User: The target is the regulatory protein RecX from Bacteroidales.

Target sequence: MKKELSPEEALYRAAALCSTAERCKSEIEEKLSRWGISASETHRIVDRLEQEKYIDESRYCRSFVNDKIRFDHWGRIKITAALRQKKINNEHIQAALSQIDEGYYRTLLQEILTKKRSSLGNEESPANRAKLARFAISRGFEPGLVFTLLDTTCNRNLYDDQPST

Starting minibinder: MKVDEKALKELAKKVGISESKFDFVFSIAKEYFKDDPEELQYQVLAYFKNVVGNNEKKRKEIKKYEKKLQ

The predicted pose of the binder on its target:
Amino acid sequence: MKKELSPEEALYRAAALCSTAERCKSEIEEKLSRWGISASETHRIVDRLEQEKYIDESRYCRSFVNDKIRFDHWGRIKITAALRQKKINNEHIQAALSQIDEGYYRTLLQEILTKKRSSLGNEESPANRAKLARFAISRGFEPGLVFTLLDTTCNRNLYDDQPST
Amino acid sequence: MKVDEKALKELAKKVGISESKFDFVFSIAKEYFKDDPEELQYQVLAYFKNVVGNNEKKRKEIKKYEKKLQ
């Protein structure tokens, strides 16, 4: 039925994929493998795509971080885990994360916690505080920041069973 | 590699974090980082730093603890 793709045809198709959306090396390697391209040819094709700037993992990370924060409301821990699964160099990941506006990131987390608190009925209780913390941490926000924001927006005495004020 | 909960609790006391607040924070953080003790410890210490803010004496206690870990 089908002729195998030549390395030249595979390069052309991979470049076309990169033109439609940001791609990382591992995504293109997976595509090439599915097209039947050998490991040595895959290495050469990916190197050529990187040389010609069809692939740029620093650029990929910046785009990924921006999209996940803005549209999926992920915290940095979840973003980092996802980028590590894509086999991206840690230096690229850290550089992209360092460009996040801390004020925007904090405001986003505050908004997420406010919406979740409303869905819980807005009553302050140790159980609801735990639910809020778990919700934000599961979305990848740093526990230290989450607990700090909960401290400033909720009654501090909810942790303490002591009768005194 | 294992997180020393008792040592962290003693540090929390030194920096003004109540035992009940520490237990709450640690138990929840442990749920998410039980398989990553270095990250668990890092996140708990980050919380301590946020609580103490610019208090130089309390920040010095945290730094002493961190140096022991290295």

Reply: The structures and binding effects here are all model predictions, so experiments might show something different.

User: The first round is V25E/Q43M, in the binder's second and third helices. The starting design has no reliable pose, so neither old residue has known contacts. What does the pair do to the strength of the complex?

Reply: It is predicted to weaken it. The variant cannot be placed reliably either, so no contacts explain the decline. The starting design remains the template, the best design so far.

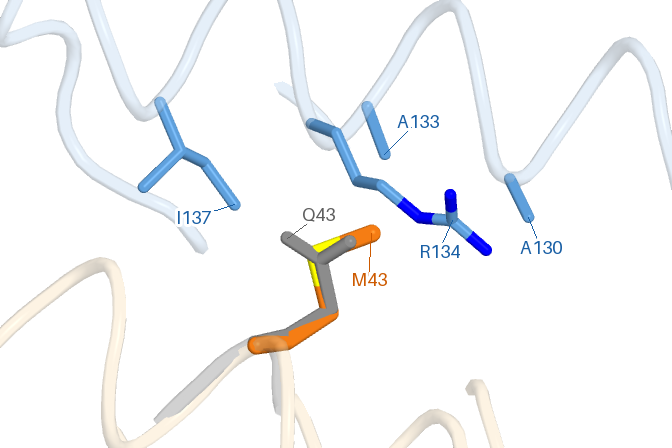
Q43M with the old binder laid onto the new pose, showing the old side chain in gray, the new one in orange, and target A130, A133, R134 and I137 in blue. Throughout, dashed lines are the polar contacts of just the one model drawn; the text goes by what most predictions agree on, which may be fewer bonds.

User: Next is A29T in helix 2, again with no dependable contacts beforehand. Does this variant hold on to the target more tightly?

Reply: Seemingly yes, and by a large predicted margin. The binder now takes a defined pose, with T29 against target P143. Threonine's extra bulk probably reaches the proline ring better than alanine's methyl group. A29T joins the template.

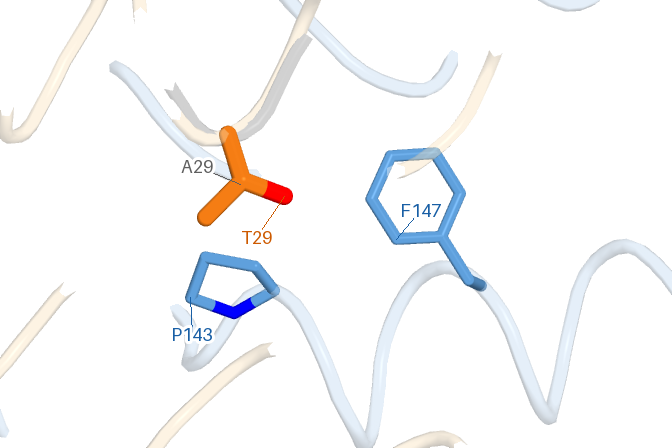
A29T, shown with target P143 and F147.

User: Y32E/E39V changes helices 2 and 3. Binder Y32 lies against target R134, I137 and S138 and hydrogen-bonds to the R134 backbone, while binder E39 only grazes target I77. Is this variant going to bind worse?

Reply: Yes, it is predicted to. E32 keeps only target S138, and V39 still grazes target I77. Binder Q43 gains contact with that isoleucine, but binder N50 loses its hydrogen bond and packing with target T148. Losing the tyrosine is a plausible cause, though the two mutations are not separated.

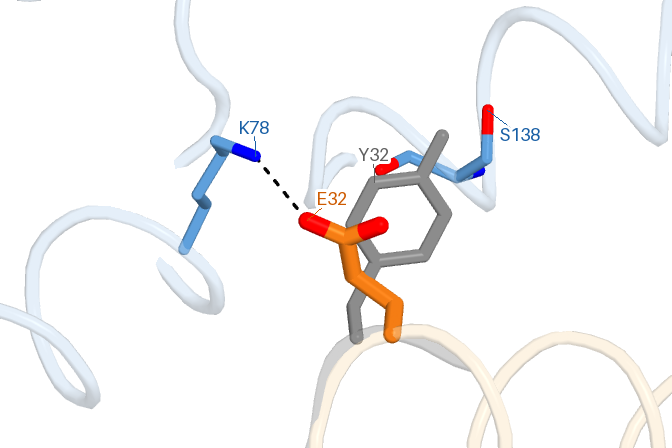
Y32E with target K78 and S138, the old binder laid onto the new pose.

User: Binder Q43 touches target E142 and P143 and hydrogen-bonds to the backbone of target G144. True or false: with Q43K, the binder no longer binds as well as the template.

Reply: True, it is expected to bind less well. K43 retains only target P143, and binder Y32 loses target S138. Lysine probably cannot reproduce the amide's fit against the backbone.

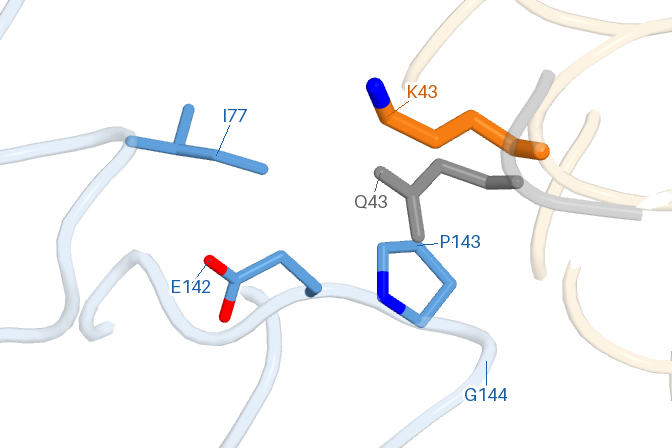
Q43K, shown with target I77, E142, P143 and G144.

User: I'm tempted to drop Y32N, which replaces the ring lying along target R134, I137 and S138. Would that mean missing a better binder?

Reply: No, drop it; predicted binding declines sharply. N32 touches only target I137, and the backbone hydrogen bond is gone. Asparagine is polar, but it seems too short to cover this stretch of helix.

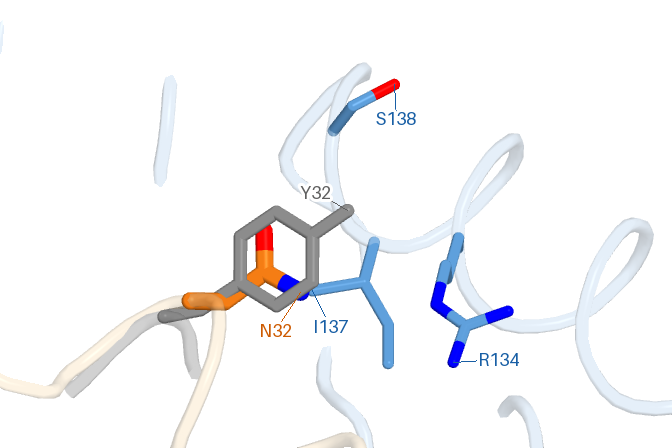
Y32N, shown with target R134, I137 and S138.

User: Q43I replaces the amide that bonds to target G144. What does it do to the strength of the complex?

Reply: It weakens it greatly in the prediction, and no reliable pose remains. Isoleucine's side chain cannot form that hydrogen bond, and its branching near the backbone may also fit poorly.

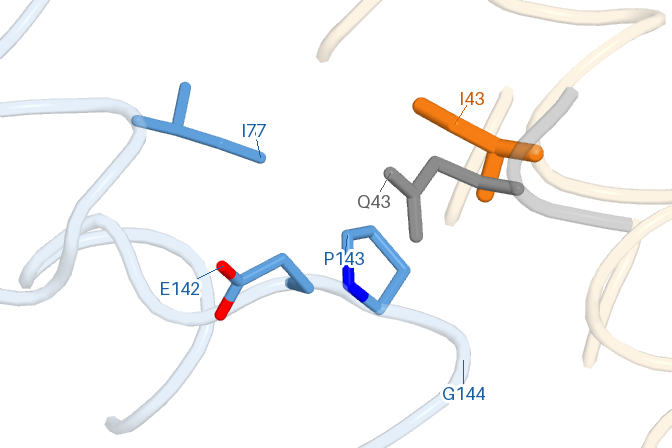
Q43I, shown with target I77, E142, P143 and G144.

User: Y32T/Q43M replaces the side chains bonded to the target backbone at R134 and G144. Does this variant hold on more tightly?

Reply: Seemingly not; its modelled grip loosens drastically, and its placement becomes uncertain. Threonine lacks tyrosine's reach, and methionine lacks glutamine's hydrogen-bond donor. Either or both could be responsible.

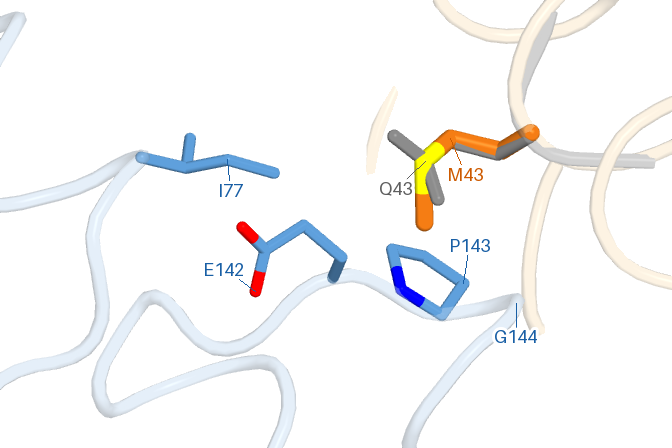
Q43M with target I77, E142, P143 and G144, the variant laid onto the earlier design's pose.

User: Binder F24, in helix 2, rests against target R129, A130, F147 and Y159. Is the F24E variant going to bind worse?

Reply: No, about equally, by prediction. E24 still touches target R129 and F147, and adds a salt bridge to R129 and a hydrogen bond to Y159. Binder I28 loses target A133. The polar gains may offset the lost packing. The template still carries only A29T.

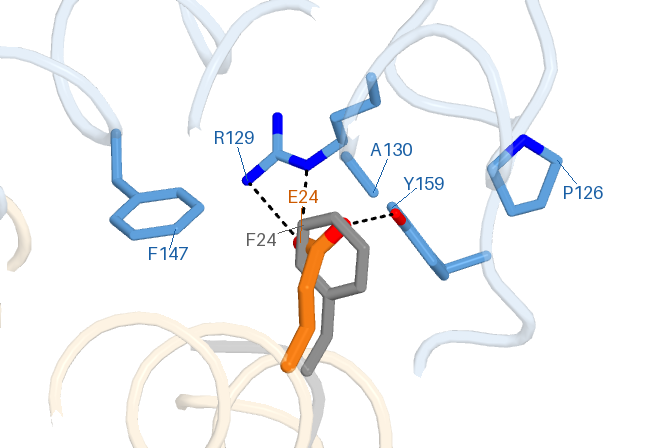
F24E, shown with target P126, R129, A130, F147 and Y159.

User: T29F/Q43W puts large rings at two positions that touch target P143. True or false: this variant no longer binds as well as the template.

Reply: False; it is computed to bind about as well, in a shifted pose. F29 meets target I77, I137 and P143, while W43 meets target I77 and T80. Binder K21 gains target F147, binder F24 trades target R129 for A133 and R134, and binder I28 loses target A130 and A133. New packing may compensate for glutamine's missing hydrogen bond, but the pair is not carried forward.

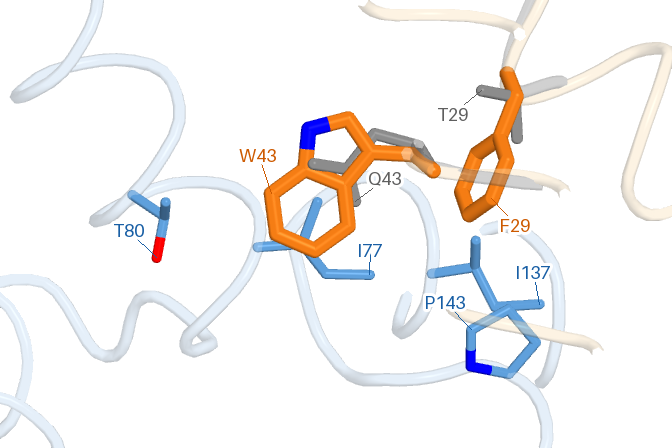
T29F/Q43W with target I77, T80, I137 and P143, the old binder laid onto the new pose.

User: Y32D/F33I removes neighbouring rings from helix 2: Y32 on target R134, I137 and S138, and F33 on target I77 and P143. Would skipping it mean missing a better binder?

Reply: No, skip it; predicted binding falls steeply, leaving no trustworthy pose. The rings probably supply much of the buried surface here, though the cost of F33I alone is unknown.

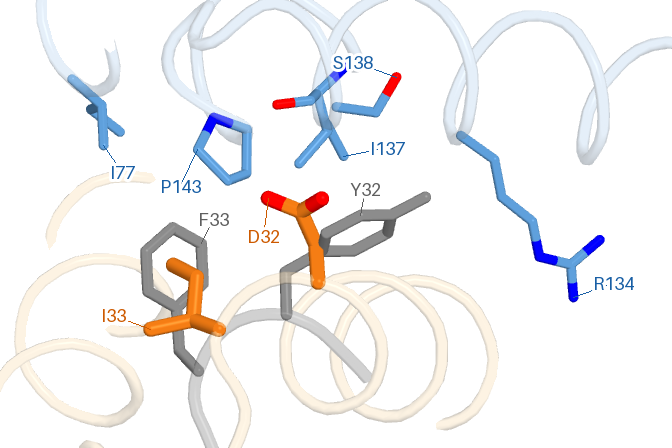
Y32D/F33I, shown with target I77, R134, I137, S138 and P143.

User: F24M replaces the ring that touches target R129, A130, F147 and Y159. What does it do to the strength of the complex?

Reply: It is predicted to strengthen it greatly. M24 nestles against target P126, R129 and F147. Binder Y47 gains target T148, while binder N50 loses a hydrogen bond to the target G144 backbone. A flexible, nonpolar chain may fit this patch better than a rigid ring or a charged glutamate. The template becomes F24M/A29T.

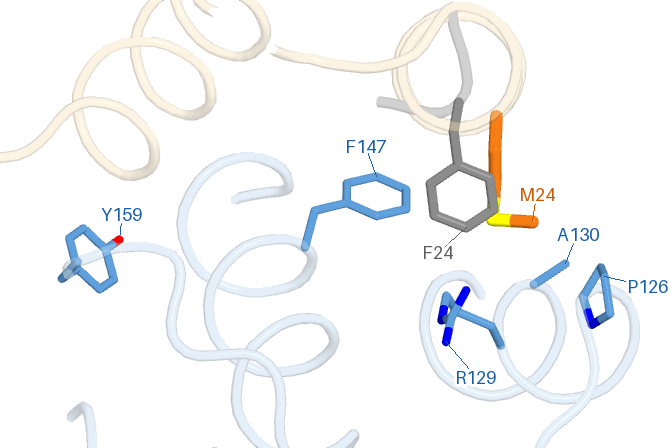
F24M, shown with target P126, R129, A130, F147 and Y159.

User: N54K/N55K changes two binder loop residues that make no lasting contact with the target. Does this variant hold on more tightly?

Reply: Seemingly not; its predicted grip stays similar. K54 finds no steady partner, and K55 only brushes target D161. The charges probably remain mostly in solvent, and the template is unchanged.

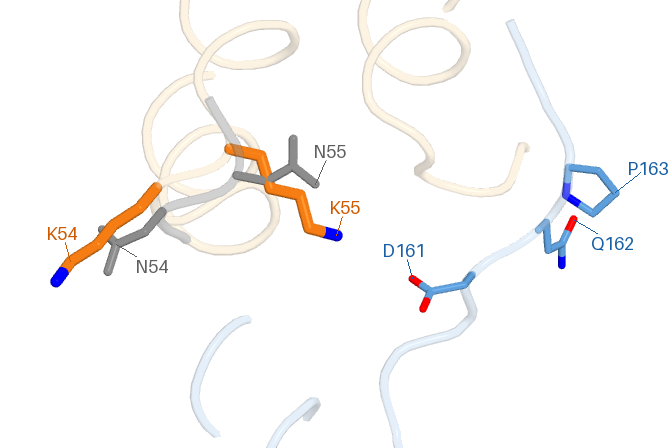
N54K/N55K, shown with target D161, Q162 and P163.

User: Binder V25 sits on target F147, and binder Y32 still spans target R134, I137 and S138. Is V25M/Y32D going to bind worse?

Reply: Yes, far worse in the prediction. The pose shifts, with M25 still on target F147 but D32 reaching only target I137 and making no backbone hydrogen bond. That fits the other losses of Y32, although V25M may contribute.

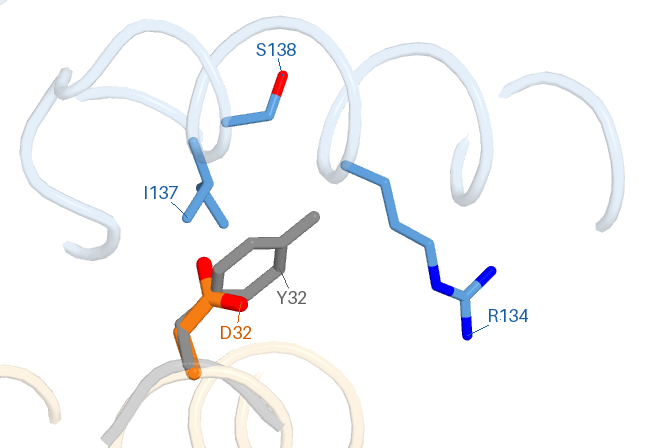
Y32D, shown with target R134, I137 and S138.

User: Binder N50, in helix 3, touches target T148 and hydrogen-bonds to it. True or false: with N50T, the binder falls short of the template.

Reply: True, it is expected to bind much less well. T50 still touches target T148, but without the hydrogen bond. Binder Y47 gains target G144, and binder I28 loses target A133. Threonine's hydroxyl probably sits too close to the backbone to stand in for the amide.

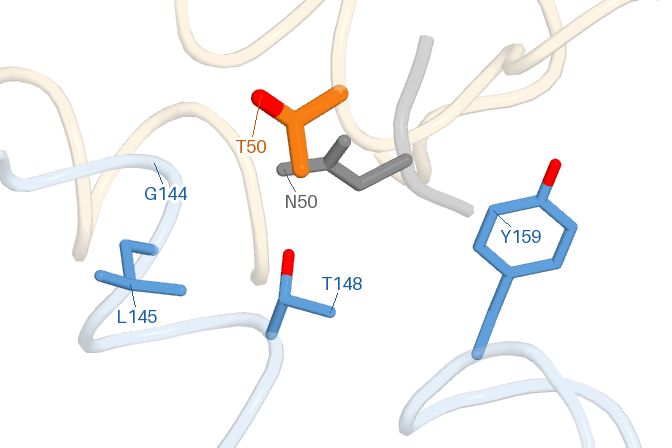
N50T, shown with target G144, L145, T148 and Y159.

User: I'm tempted to drop M24H, which replaces the methionine on target P126, R129 and F147. Would I miss a better binder?

Reply: No, drop it; computed binding declines sharply. H24 touches target A130, F147 and Y159 and hydrogen-bonds to Y159, but leaves P126 and R129. Binder Y47 also loses its packing against target T148 and D151. Like phenylalanine, histidine may be too rigid to match methionine's fit.

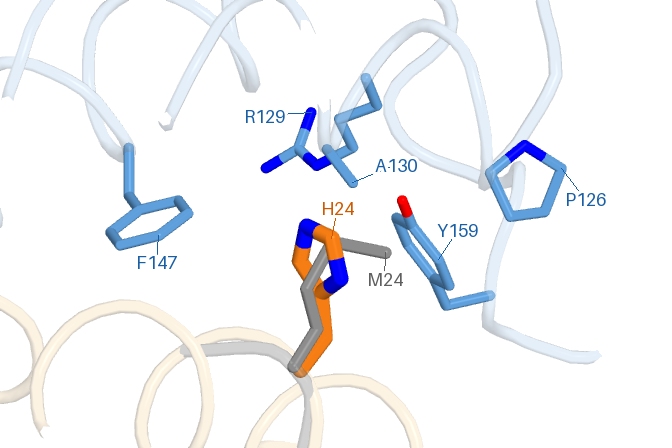
M24H, shown with target P126, R129, A130, F147 and Y159.

User: Binder Y47, in helix 3, lies against target F147, T148 and D151 and hydrogen-bonds to that aspartate. What does Y47K do to the strength of the complex?

Reply: It severely weakens the modelled complex, and the binder has no dependable placement. Lysine could in principle pair with the aspartate, but it probably cannot replace the ring's broad packing surface.

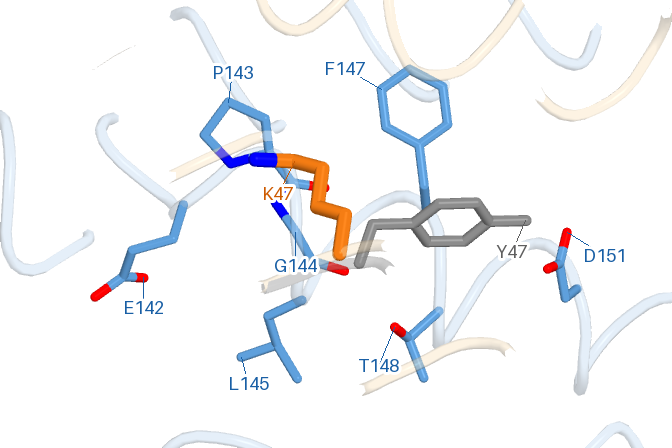
Y47K with target E142, P143, G144, L145, F147, T148 and D151, the variant laid onto the earlier design's pose.

User: N50I swaps the amide bonded to target T148 for a nonpolar side chain. Does this variant hold on more tightly?

Reply: Seemingly not; its predicted grip loosens. I50 touches target G144 and T148 without a hydrogen bond. Binder Q43 loses target E142 and its bond to G144, and binder M24 loses target P126. Binder K21 gains a salt bridge to target D151 and binder Y47 reaches target G144, but these gains apparently do not repay the lost hydrogen bonds.

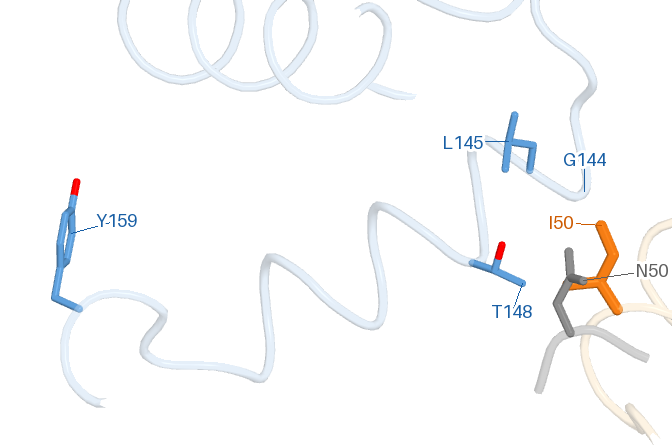
N50I, shown with target G144, L145, T148 and Y159.

User: Binder I28, in helix 2, sits among target A130, A133, R134 and F147. Is I28V going to bind worse?

Reply: Yes, it is predicted to bind far worse. V28 keeps target R134 and F147 but loses both alanines. Removing a single carbon probably leaves a gap, which a new salt bridge from binder K21 to target D151 does not seem to offset.

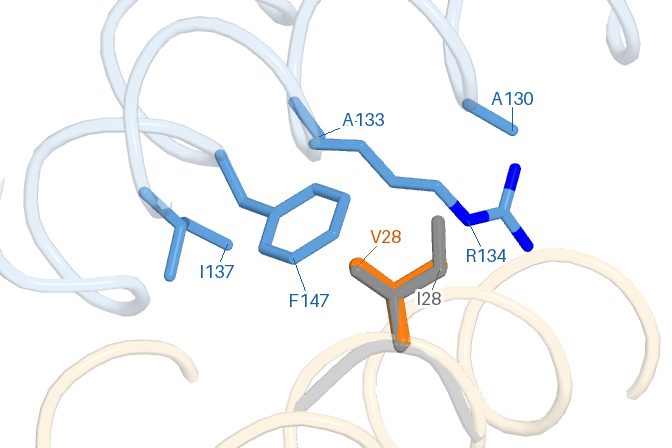
I28V with target A130, A133, R134, I137 and F147, the old binder laid onto the new pose.

User: E39M/V51F changes helix 3, where E39 grazes target I77 and V51 grazes target D151. True or false: this variant no longer binds as well as the template.

Reply: False; it is predicted to bind better. M39 has no steady target contact, and F51 only brushes target D151 and D160. Binder K21 gains a salt bridge to target D151, while binder I28 loses target A133. That bridge also appears in poorer variants, so the contacts do not clearly explain the gain, and neither mutation can be credited alone. Both join the template.

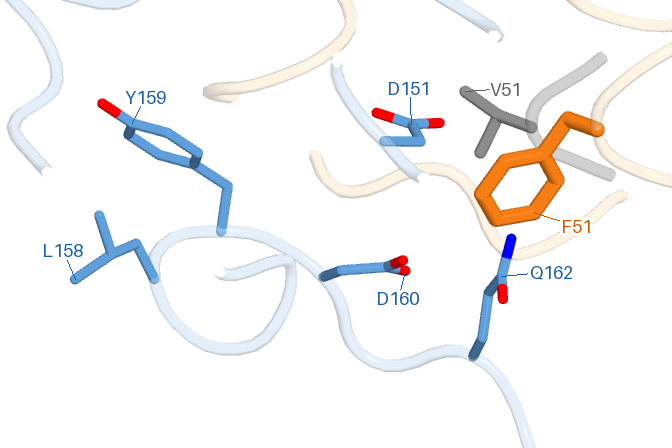
V51F, shown with target D151, L158, Y159, D160 and Q162.

User: Which design ranks best overall?

Reply: F24M/A29T/E39M/V51F, which has a confidently modelled interface and is predicted to bind far better than the start.

Its sequence: MKVDEKALKELAKKVGISESKFDMVFSITKEYFKDDPEMLQYQVLAYFKNFVGNNEKKRKEIKKYEKKLQ

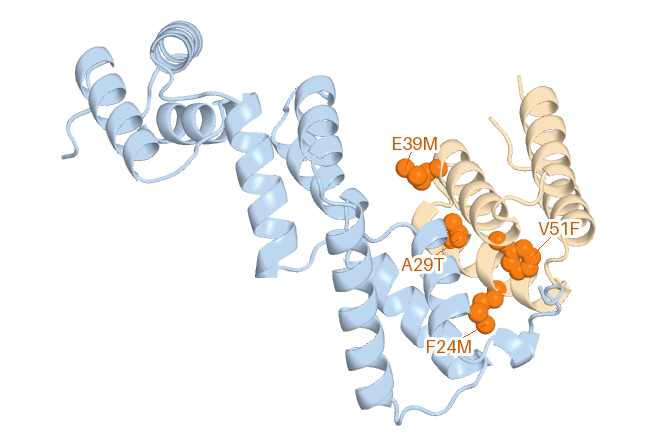
The whole final complex, with the target in pale blue, the binder in pale orange, and the side chains that differ from the start as orange spheres.

User: What does this target want from a binder?

Reply: The predictions favor close packing by binder helix 2. Binder M24, V25 and I28 gather around target F147, with flexible methionine preferred at 24 and isoleucine's full length at 28. Binder T29 and F33 cover target P143, where position 29 seems to need more bulk than alanine. Binder Y32 supplies both a broad ring and a hydrogen bond to the target R134 backbone.

On helix 3, they favor side chains that pack and hydrogen-bond together: binder Q43 with the target G144 backbone, binder Y47 with target D151, and binder N50 with target T148. M39 and F51 are favored as a pair, for unclear reasons. Salt bridges link binder K21 to target D151 and D160, and binder E31 to target R134. Neither binder position is varied here, and K21 also lies near the like charge of target R129.

The predictions argue against small polar or acidic residues at binder position 32, lysine at 47, valine at 28 and histidine at 24. They also disfavor giving up the amides at 43 and 50, with only T29F/Q43W breaking even, and they show no benefit from extra positive charge in the loop at 54 and 55.